The target is the Rorf148 protein, or possibly one domain of it, and the binder is a 69-residue minibinder. Structures and binding outcomes here are all computed by models; none has been measured.

Target sequence: MMSKQDRINRRRRNIMKDAHRIAKLIVSNVGDYMVAMKLALKTVYAYKAMRKEVSSRGNAVEMHTLPLLDGYARQQFEPEFVAGIPAWAIKKDFMSSSAQDILYFTIDTKVVKETEKAVEIEFATKNPKEHGYVDHHHTWVAKSIMAA

Starting binder sequence: QITEEEFKKRKRRLDQMFDKQMKKLFKLEASGDEDDDEEIEDADSIMEAIARAMSKLQRKYREQRRRKQ

This is the structural model for those sequences.
């Protein structure tokens, strides 16, 4: 049976492990590992706080929440706009994996079509985990929601 | 209810508070002093409270913007 201090020490080590994993995922976006660790810790503590608010459930749930922690990392570092388009619109218009690539790994944008009230934007993304492959994503966006 | 400028100010203040506690935590962990365990637990609790406040702020602002769209 683990002591109180042993449970505290184990929990702290797990927090640091999760933070390092998240930091490694985002370090290329921020260019500094200590900055990446700061943001990763904010993500881990955000999930920890949300879990305590939702329930007093046991530690077994923590082992299955790492993909959610990665999602919270992206939310914490999320740009508010890409090419003048709000992040919430990108999340609405695209599947989760495409939205994440657009938010974090966009290398170029262009207007490919335009009407009086809308534009069709193309995003070129280069996810460093995909061996330099460039993907292209398109969506129509109302001019009314773009940043002025 | 809150403006984008006010949201950014509150977010920045919470970020600054978190950064202060994180720096303290790194220094305490680097020292390895067992006498610091209570201060480490305090920093952990404060960072968790700040994270909760940040999550609530971000959720309320996101919901406010969706209602205006």
């Amino acid at each position: 049976m683990m002591s109180k201090q042993d449970r505290i020490n184990r929990r702290r080590r797990n927090i640091m492990k999760d933070a390092h994993r998240i930091a490694k995922l985002i370090v290329s976006n921020v260019g500094d590992y200590m900055v990446a660790m700061k943001l990763a810790l904010k993500t881990v503590y955000a999930y920890k706080a949300m879990r305590k608010e939702v329930s007093s459930r046991g530690n077994a749930v923590e082992m299955h929440t790492l993909p959610l922690l990665d999602g919270y990392a992206r939310q914490q570092f999320e740009p508010e706009f890409v090419a003048g388009i709000p992040a919430w619109a990108i999340k609405k218009d695209f599947m989760s994996s495409s939205a994440q690539d657009i938010l974090y790994f966009t290398i170029d944008t262009k207007v490919v079509k335009e009407t009086e009230k809308a534009v069709e934007i193309e995003f070129a993304t280069k996810n460093p985990k995909e061996h330099g492959y460039v993907d292209h994503h398109h969506t129509w966006v109302a001019k009314s929601i773009m940043a002025a | 209810q809150i403006t984008e400028e006010e949201f950014k100010k509150r977010k920045r203040r919470l970020d600054q508070m978190f950064d202060k506690q994180m720096k303290k935590l790194f220094k305490l962990e680097a020292s390895g002093d067992e006498d610091d365990d209570e201060e480490i637990e305090d920093a952990d609790s404060i960072m968790e409270a700040i994270a909760r406040a940040m999550s609530k702020l971000q959720r309320k602002y996101r919901e406010q913007r969706r209602r205006k769209q």

The site lies on target helices between Gln5 and Glu53. It is rich in positive charge, from Arg11, Arg12, Arg13, Lys38, Lys42 and Lys48 among others, but Ile8, Met16, Met34, Met37, Leu41 and Tyr45 offer greasy or aromatic surface between the charges. What should a binder place against such a mixture? At the outset, the model finds no reliable placement for the starting design, which is the first working design.

Problem: The first variant carries p.Gln58Ile, in the binder's helix 2, and p.Gln69Glu, in the loop at its end. One mutation swaps a polar side chain for a greasy one; the other adds a negative charge. Does either change help?

Solution: Predicted binding is essentially unchanged, and the working design stays as it was. Neither residue has a trustworthy contact before or after, so the model gives no basis for judging either side chain.

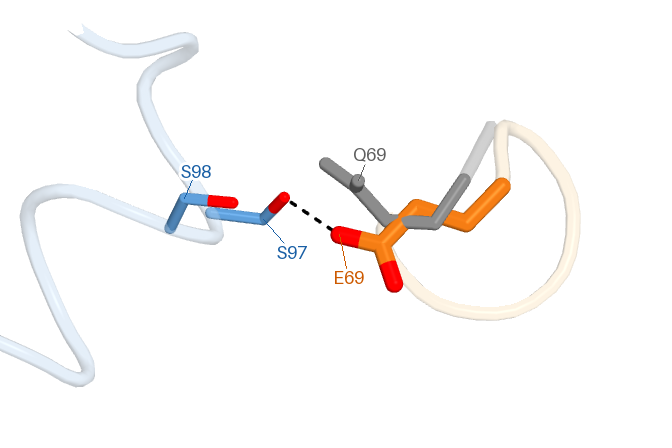
Close-up of p.Gln69Glu, with the old binder laid onto the new pose: old side chain gray, new one orange, target residues Ser97 and Ser98 blue. In every panel, a dashed line is a polar contact in that particular model; only those that persist from model to model count as bonds in the text.

Problem: Next come p.Leu25Tyr in helix 1 and p.Arg52Val in helix 2. The first brings in an aromatic ring with a polar hydroxyl; the second removes a positive charge. What happens?

Solution: This variant ranks better and becomes the working design, carrying both mutations. The binder now has a confident modelled placement, in which Tyr25 lies against target Arg12 and Met16, while Val52 makes only marginal contact with Ala49. A large aromatic side chain plausibly suits that mixed pair, but the mutations arrive together, so the gain cannot be assigned to either.

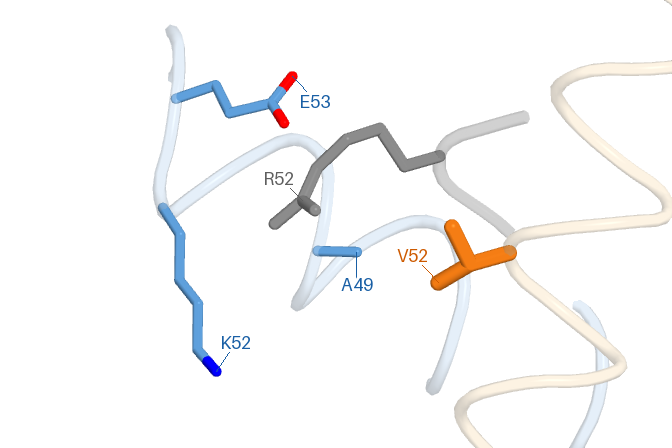
Close-up of p.Arg52Val with target residues Ala49, Lys52 and Glu53.

Problem: In helix 2, p.Ala51Met replaces a very small side chain with a long, flexible, greasy one. Is more bulk welcome here?

Solution: The variant is predicted to destabilize the complex, so Ala51 stays. Alanine touches target Lys42 and Tyr45; methionine keeps only Tyr45. Elsewhere, binder Phe26 gains contact with Met16, but binder Met54 loses Lys42. Perhaps the larger side chain is simply too big for this spot.

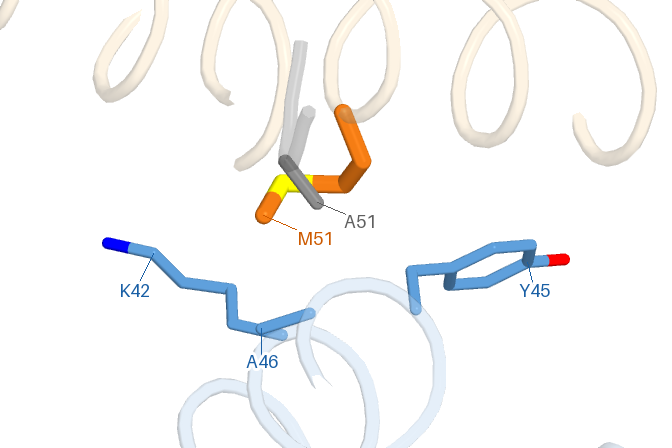
Close-up of p.Ala51Met with target residues Lys42, Tyr45 and Ala46.

Problem: Two helix 2 positions change together: p.Met54Tyr trades a flexible side chain for an aromatic one, and p.Arg59Thr removes a positive charge. What would you predict?

Solution: This is expected to be a weaker binder, and neither mutation is kept. In the working design Met54 rests on target Lys42, whereas Arg59 has no lasting contact. The variant has no dependable placement, so the Met54 contact is no longer supported. That loss may matter, but the pair does not show which mutation is responsible.

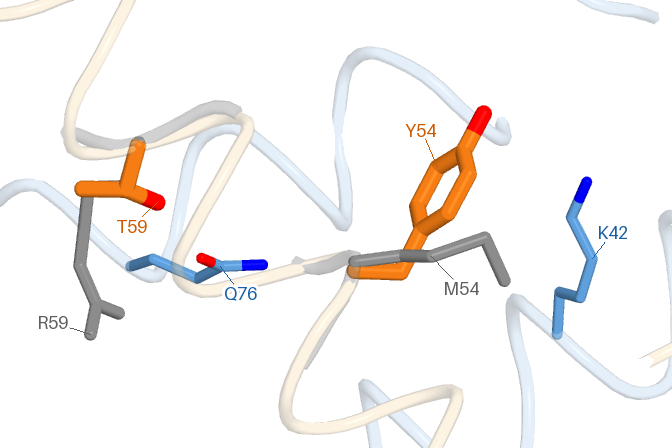
Close-up of p.Met54Tyr and p.Arg59Thr, the variant laid onto the earlier design's pose, with target residues Lys42 and Gln76.

Problem: On helix 1, p.Asp15Gly removes a whole side chain and its negative charge. How much can one small acid matter?

Solution: A great deal, by this prediction: the variant ranks far worse, and Asp15 remains. The aspartate forms salt bridges with target Lys38 and Lys42. Glycine has no charge with which to replace them, which probably explains much of the loss, and the model can no longer place the binder with confidence.

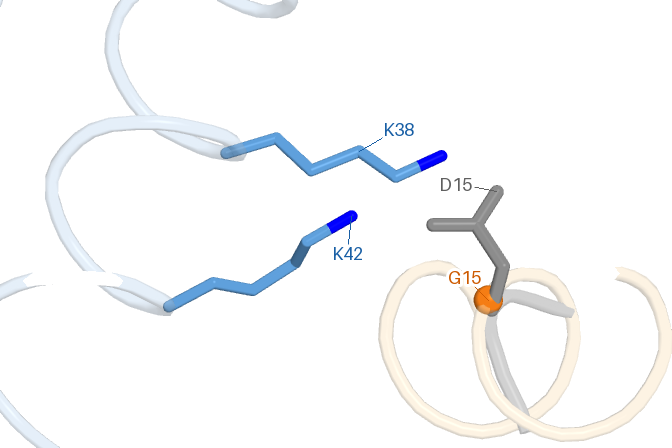
Close-up of p.Asp15Gly, the variant laid onto the earlier design's pose, with target residues Lys38 and Lys42.

Problem: Also on helix 1, p.Phe18Tyr keeps the aromatic ring and adds a hydroxyl. Is so modest a mutation tolerated?

Solution: Predicted binding is much weaker, and Phe18 is retained. Phenylalanine sits against target Lys38, Leu41, Lys42 and Tyr45, but no reliable set of contacts survives in the variant. The added polar group may be unwelcome in this largely buried-looking cluster, though the model does not show how.

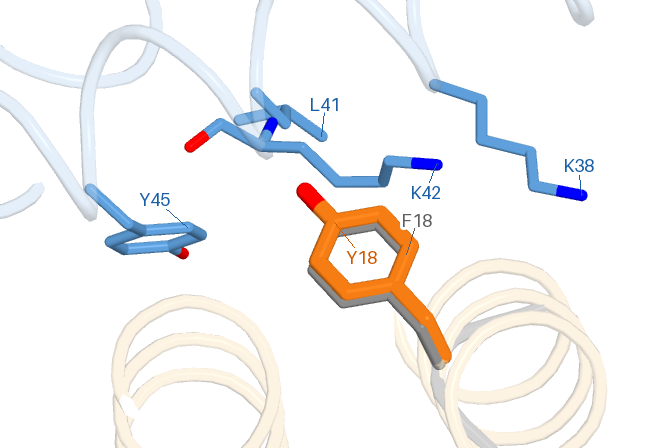
Close-up of p.Phe18Tyr, the variant laid onto the earlier design's pose, with target residues Lys38, Leu41, Lys42 and Tyr45.

Problem: Now p.Asp15Tyr in helix 1 is joined by p.Arg59Leu in helix 2. Can a large aromatic side chain stand in for the small acid?

Solution: The complex is predicted to be strongly destabilized, and both mutations are dropped. The salt bridges from Asp15 to target Lys38 and Lys42 have no counterpart in a confident pose. Tyrosine is normally uncharged, a likely handicap opposite two lysines. Arg59 had no steady partner to lose, but this variant alone cannot separate the two effects.

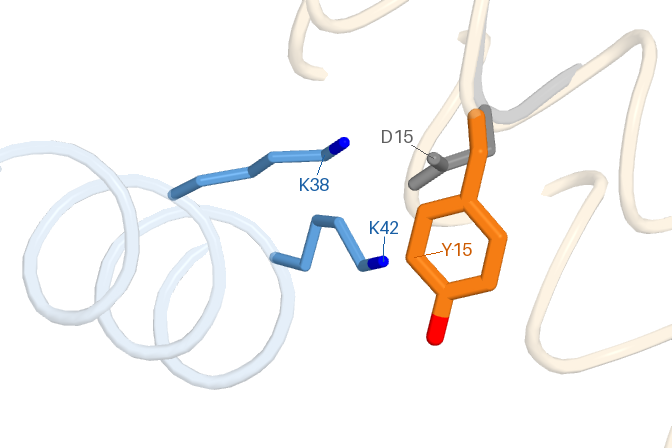
Close-up of p.Asp15Tyr, the variant laid onto the earlier design's pose, with target residues Lys38 and Lys42.

Problem: Two acids become small, neutral, polar residues: p.Asp15Ser in helix 1 and p.Asp44Ser in helix 2. Is polarity enough without charge?

Solution: Apparently not for the pair, which is expected to be a far weaker binder and is set aside. Asp15 bridges to target Lys38 and Lys42, while Asp44 both hydrogen-bonds to Tyr45 and lies against it. None of this is reliably modelled in the variant. Lost charge is a reasonable suspect, but the share due to position 44 remains unknown.

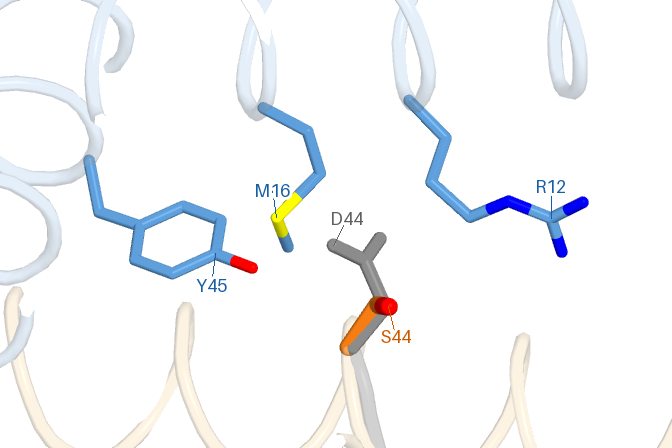
Close-up of p.Asp44Ser, the variant laid onto the earlier design's pose, with target residues Arg12, Met16 and Tyr45.

Problem: What if position 15 in helix 1 receives proline, through p.Asp15Pro?

Solution: The variant ranks far worse, so the aspartate stays. Its salt bridges with target Lys38 and Lys42 disappear along with any confident placement. Proline carries no side-chain charge, and it also tends to disrupt helices, so the cause need not be the missing charge alone.

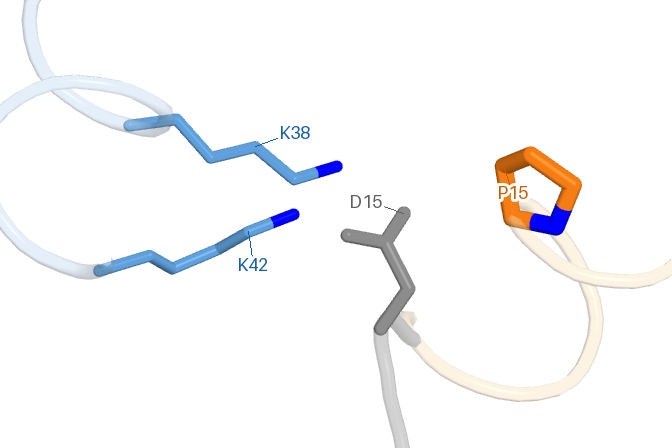
Close-up of p.Asp15Pro, the variant laid onto the earlier design's pose, with target residues Lys38 and Lys42.

Problem: p.Phe18Leu, in helix 1, keeps the side chain greasy but removes its ring. Does greasiness suffice?

Solution: Predicted binding is again much weaker, and Phe18 is kept. The phenylalanine's contacts with target Lys38, Leu41, Lys42 and Tyr45 are not recovered with confidence. Leucine is smaller and not aromatic, so it probably fills this cluster less well.

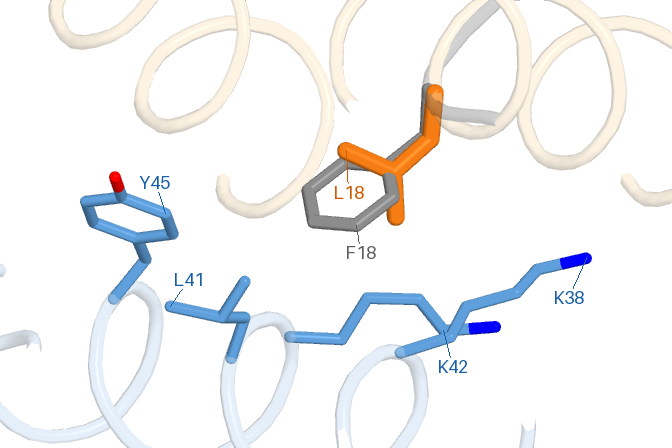
Close-up of p.Phe18Leu, the variant laid onto the earlier design's pose, with target residues Lys38, Leu41, Lys42 and Tyr45.

Problem: Both methionines changed here lie in helix 2: p.Met47Leu keeps a greasy side chain, while p.Met54Gln introduces a polar one. Are they interchangeable?

Solution: The pair is predicted to destabilize the complex and is not adopted. Met47 lies against target Tyr45 and Met54 against Lys42; neither contact persists in a reliable pose. The loss of greasy surface at position 54 may contribute, but the mutations are not tested apart here.

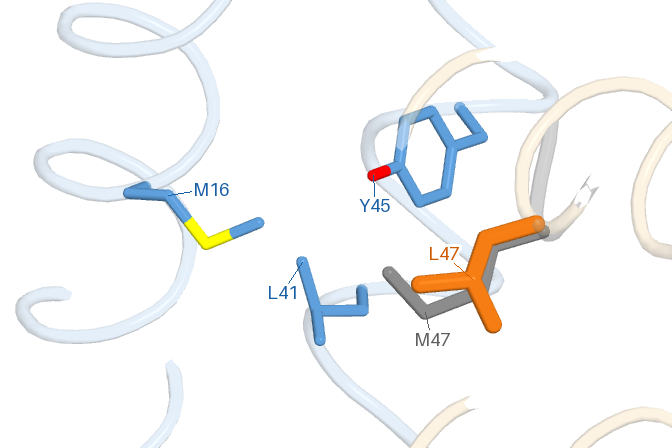
Close-up of p.Met47Leu, the variant laid onto the earlier design's pose, with target residues Met16, Leu41 and Tyr45.

Problem: In helix 2, p.Ile40Leu exchanges two greasy side chains of the same size but different branching. Could that matter?

Solution: This variant ranks far better and becomes the working design. Yet residue 40 touches target Arg12 both before and after, so its own contact does not explain the gain. The changes lie around it: binder Met22 reaches Met34, Tyr25 gains a hydrogen bond to Arg12, and Asp37 forms a salt bridge with Arg12, while Phe18 gives up Leu41. The new shape may let these neighbors settle better.

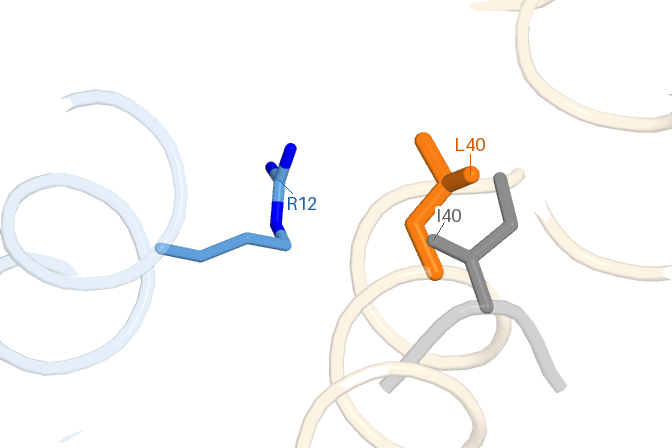
Close-up of p.Ile40Leu with target residue Arg12.

Problem: p.Glu48Val, in helix 2, replaces a negatively charged side chain with a smaller, greasy one. Is the charge needed?

Solution: It seems so, since this is expected to be a much weaker binder, and Glu48 stays. Glutamate forms a salt bridge with target Arg11 and also rests on Tyr45. Valine cannot pair with the arginine's charge, and the model no longer supports either contact.

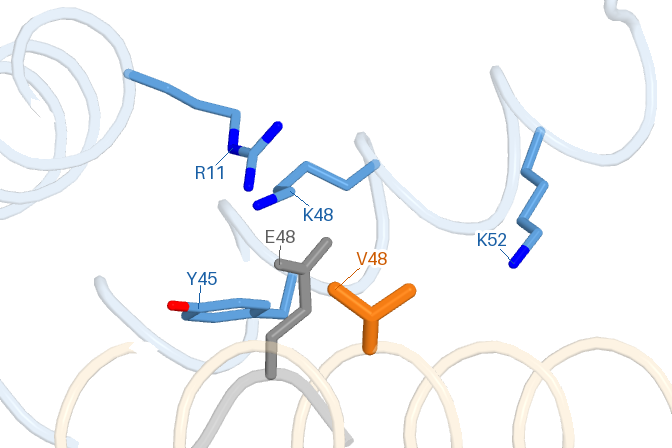
Close-up of p.Glu48Val with target residues Arg11, Tyr45, Lys48 and Lys52.

Problem: p.Asp15Tyr returns in helix 1, this time alone and in the newer working design. Does the answer depend on its companion?

Solution: The variant ranks far worse even by itself, and Asp15 is retained. Once more the salt bridges to target Lys38 and Lys42 are lost with the confident pose. A neutral ring is probably a poor substitute for an acid here, and no change at Arg59 is needed to produce a large loss.

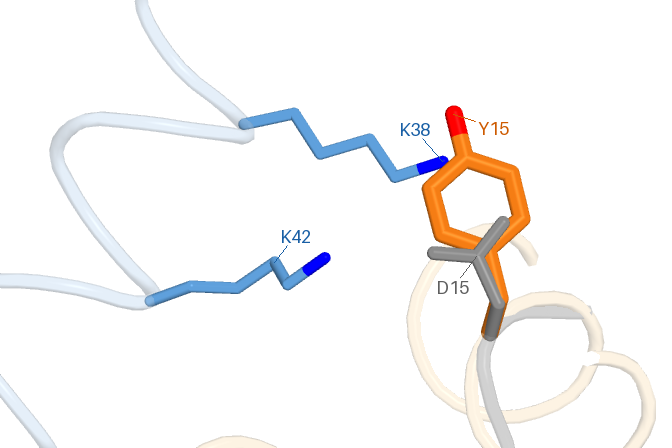
Close-up of p.Asp15Tyr, the variant laid onto the earlier design's pose, with target residues Lys38 and Lys42.

Problem: In helix 2, p.Glu41Asn gives up a negative charge for a shorter, neutral, polar side chain. On so basic a target, is that a mistake?

Solution: The variant is predicted to stabilize the complex, and it becomes the working design. Glu41 only lies against target Ile8; Asn41 keeps that contact and adds hydrogen bonds to Asn9 and Arg12. Binder Asp37 also gains contact with Asn9, though Asp19 loses its packing against Lys38. Hydrogen bonding may be worth more than charge at this position.

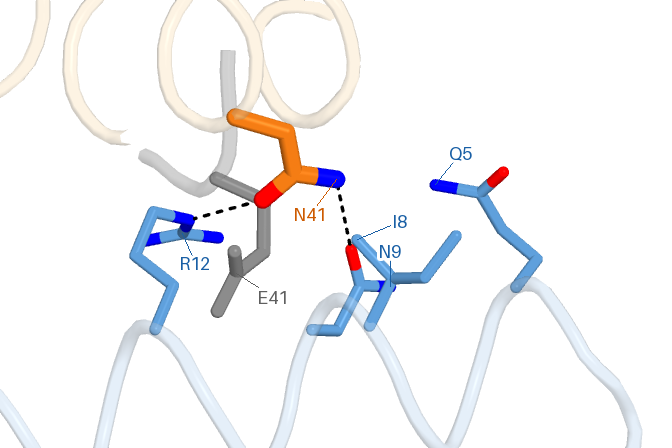
Close-up of p.Glu41Asn with target residues Gln5, Ile8, Asn9 and Arg12.

Problem: Finally, p.Asp37Glu lengthens an acid in helix 2, and p.Ser55His places a larger ring farther along the same helix. Does the extra reach pay?

Solution: Predicted binding stays about the same, so neither mutation is carried forward. Glu37 preserves the salt bridges with target Arg12 and Arg13 but loses the hydrogen bond and packing that Asp37 has with Asn9. Residue 55 makes only slight contact with Ala46 either way. Keeping the negative charge may be what limits the damage.

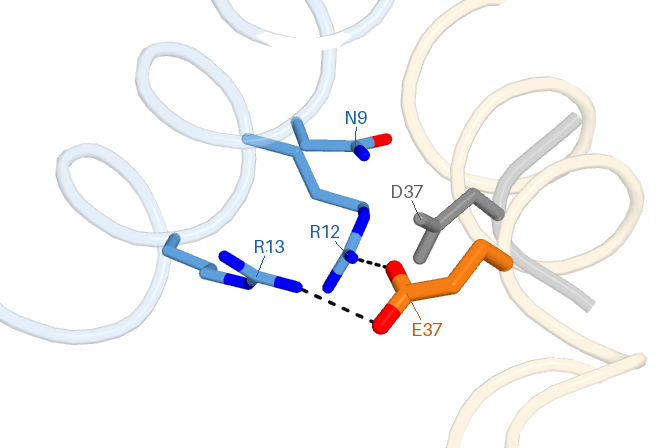
Close-up of p.Asp37Glu with target residues Asn9, Arg12 and Arg13.

The overall best is therefore the working design with p.Leu25Tyr, p.Arg52Val, p.Ile40Leu and p.Glu41Asn. It ranks far better than the start, with a confident predicted interface.

Final binder sequence: QITEEEFKKRKRRLDQMFDKQMKKYFKLEASGDEDDDEELNDADSIMEAIAVAMSKLQRKYREQRRRKQ

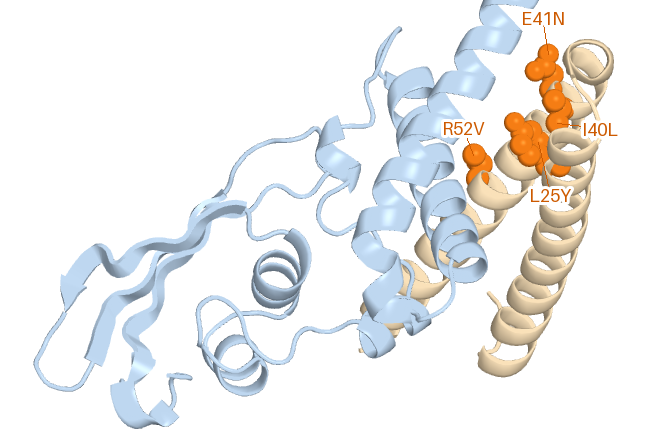
The whole final complex, target pale blue and binder pale orange, with the side chains that differ from the start as orange spheres.

So what does this target want from a binder? The predictions favor acids opposite its basic residues: Asp15 facing Lys38 and Lys42, and Glu48 facing Arg11. Neutral replacements at either position cost a great deal. Asp37 faces Arg12 and Arg13, and glutamate seems tolerable there, although it was tried only alongside another mutation. Position 18 favors phenylalanine over both tyrosine and leucine, which suggests a need for a ring without added polarity. Position 40 favors leucine over isoleucine, and position 41 favors asparagine over glutamate, so more negative charge is not always better. Position 51 favors small alanine over bulky methionine.

Other lessons are less certain. Tyr25 makes good modelled contacts, but it arrived with Val52. Met47, Met54 and Asp44 look useful, but they were changed only in pairs. Met22 and Phe26 cover the greasy patch around Met34, Met37 and Leu41, yet neither was tested. What the predictions advise against most clearly is neutralizing Asp15 or Glu48, altering Phe18, or adding bulk at Ala51.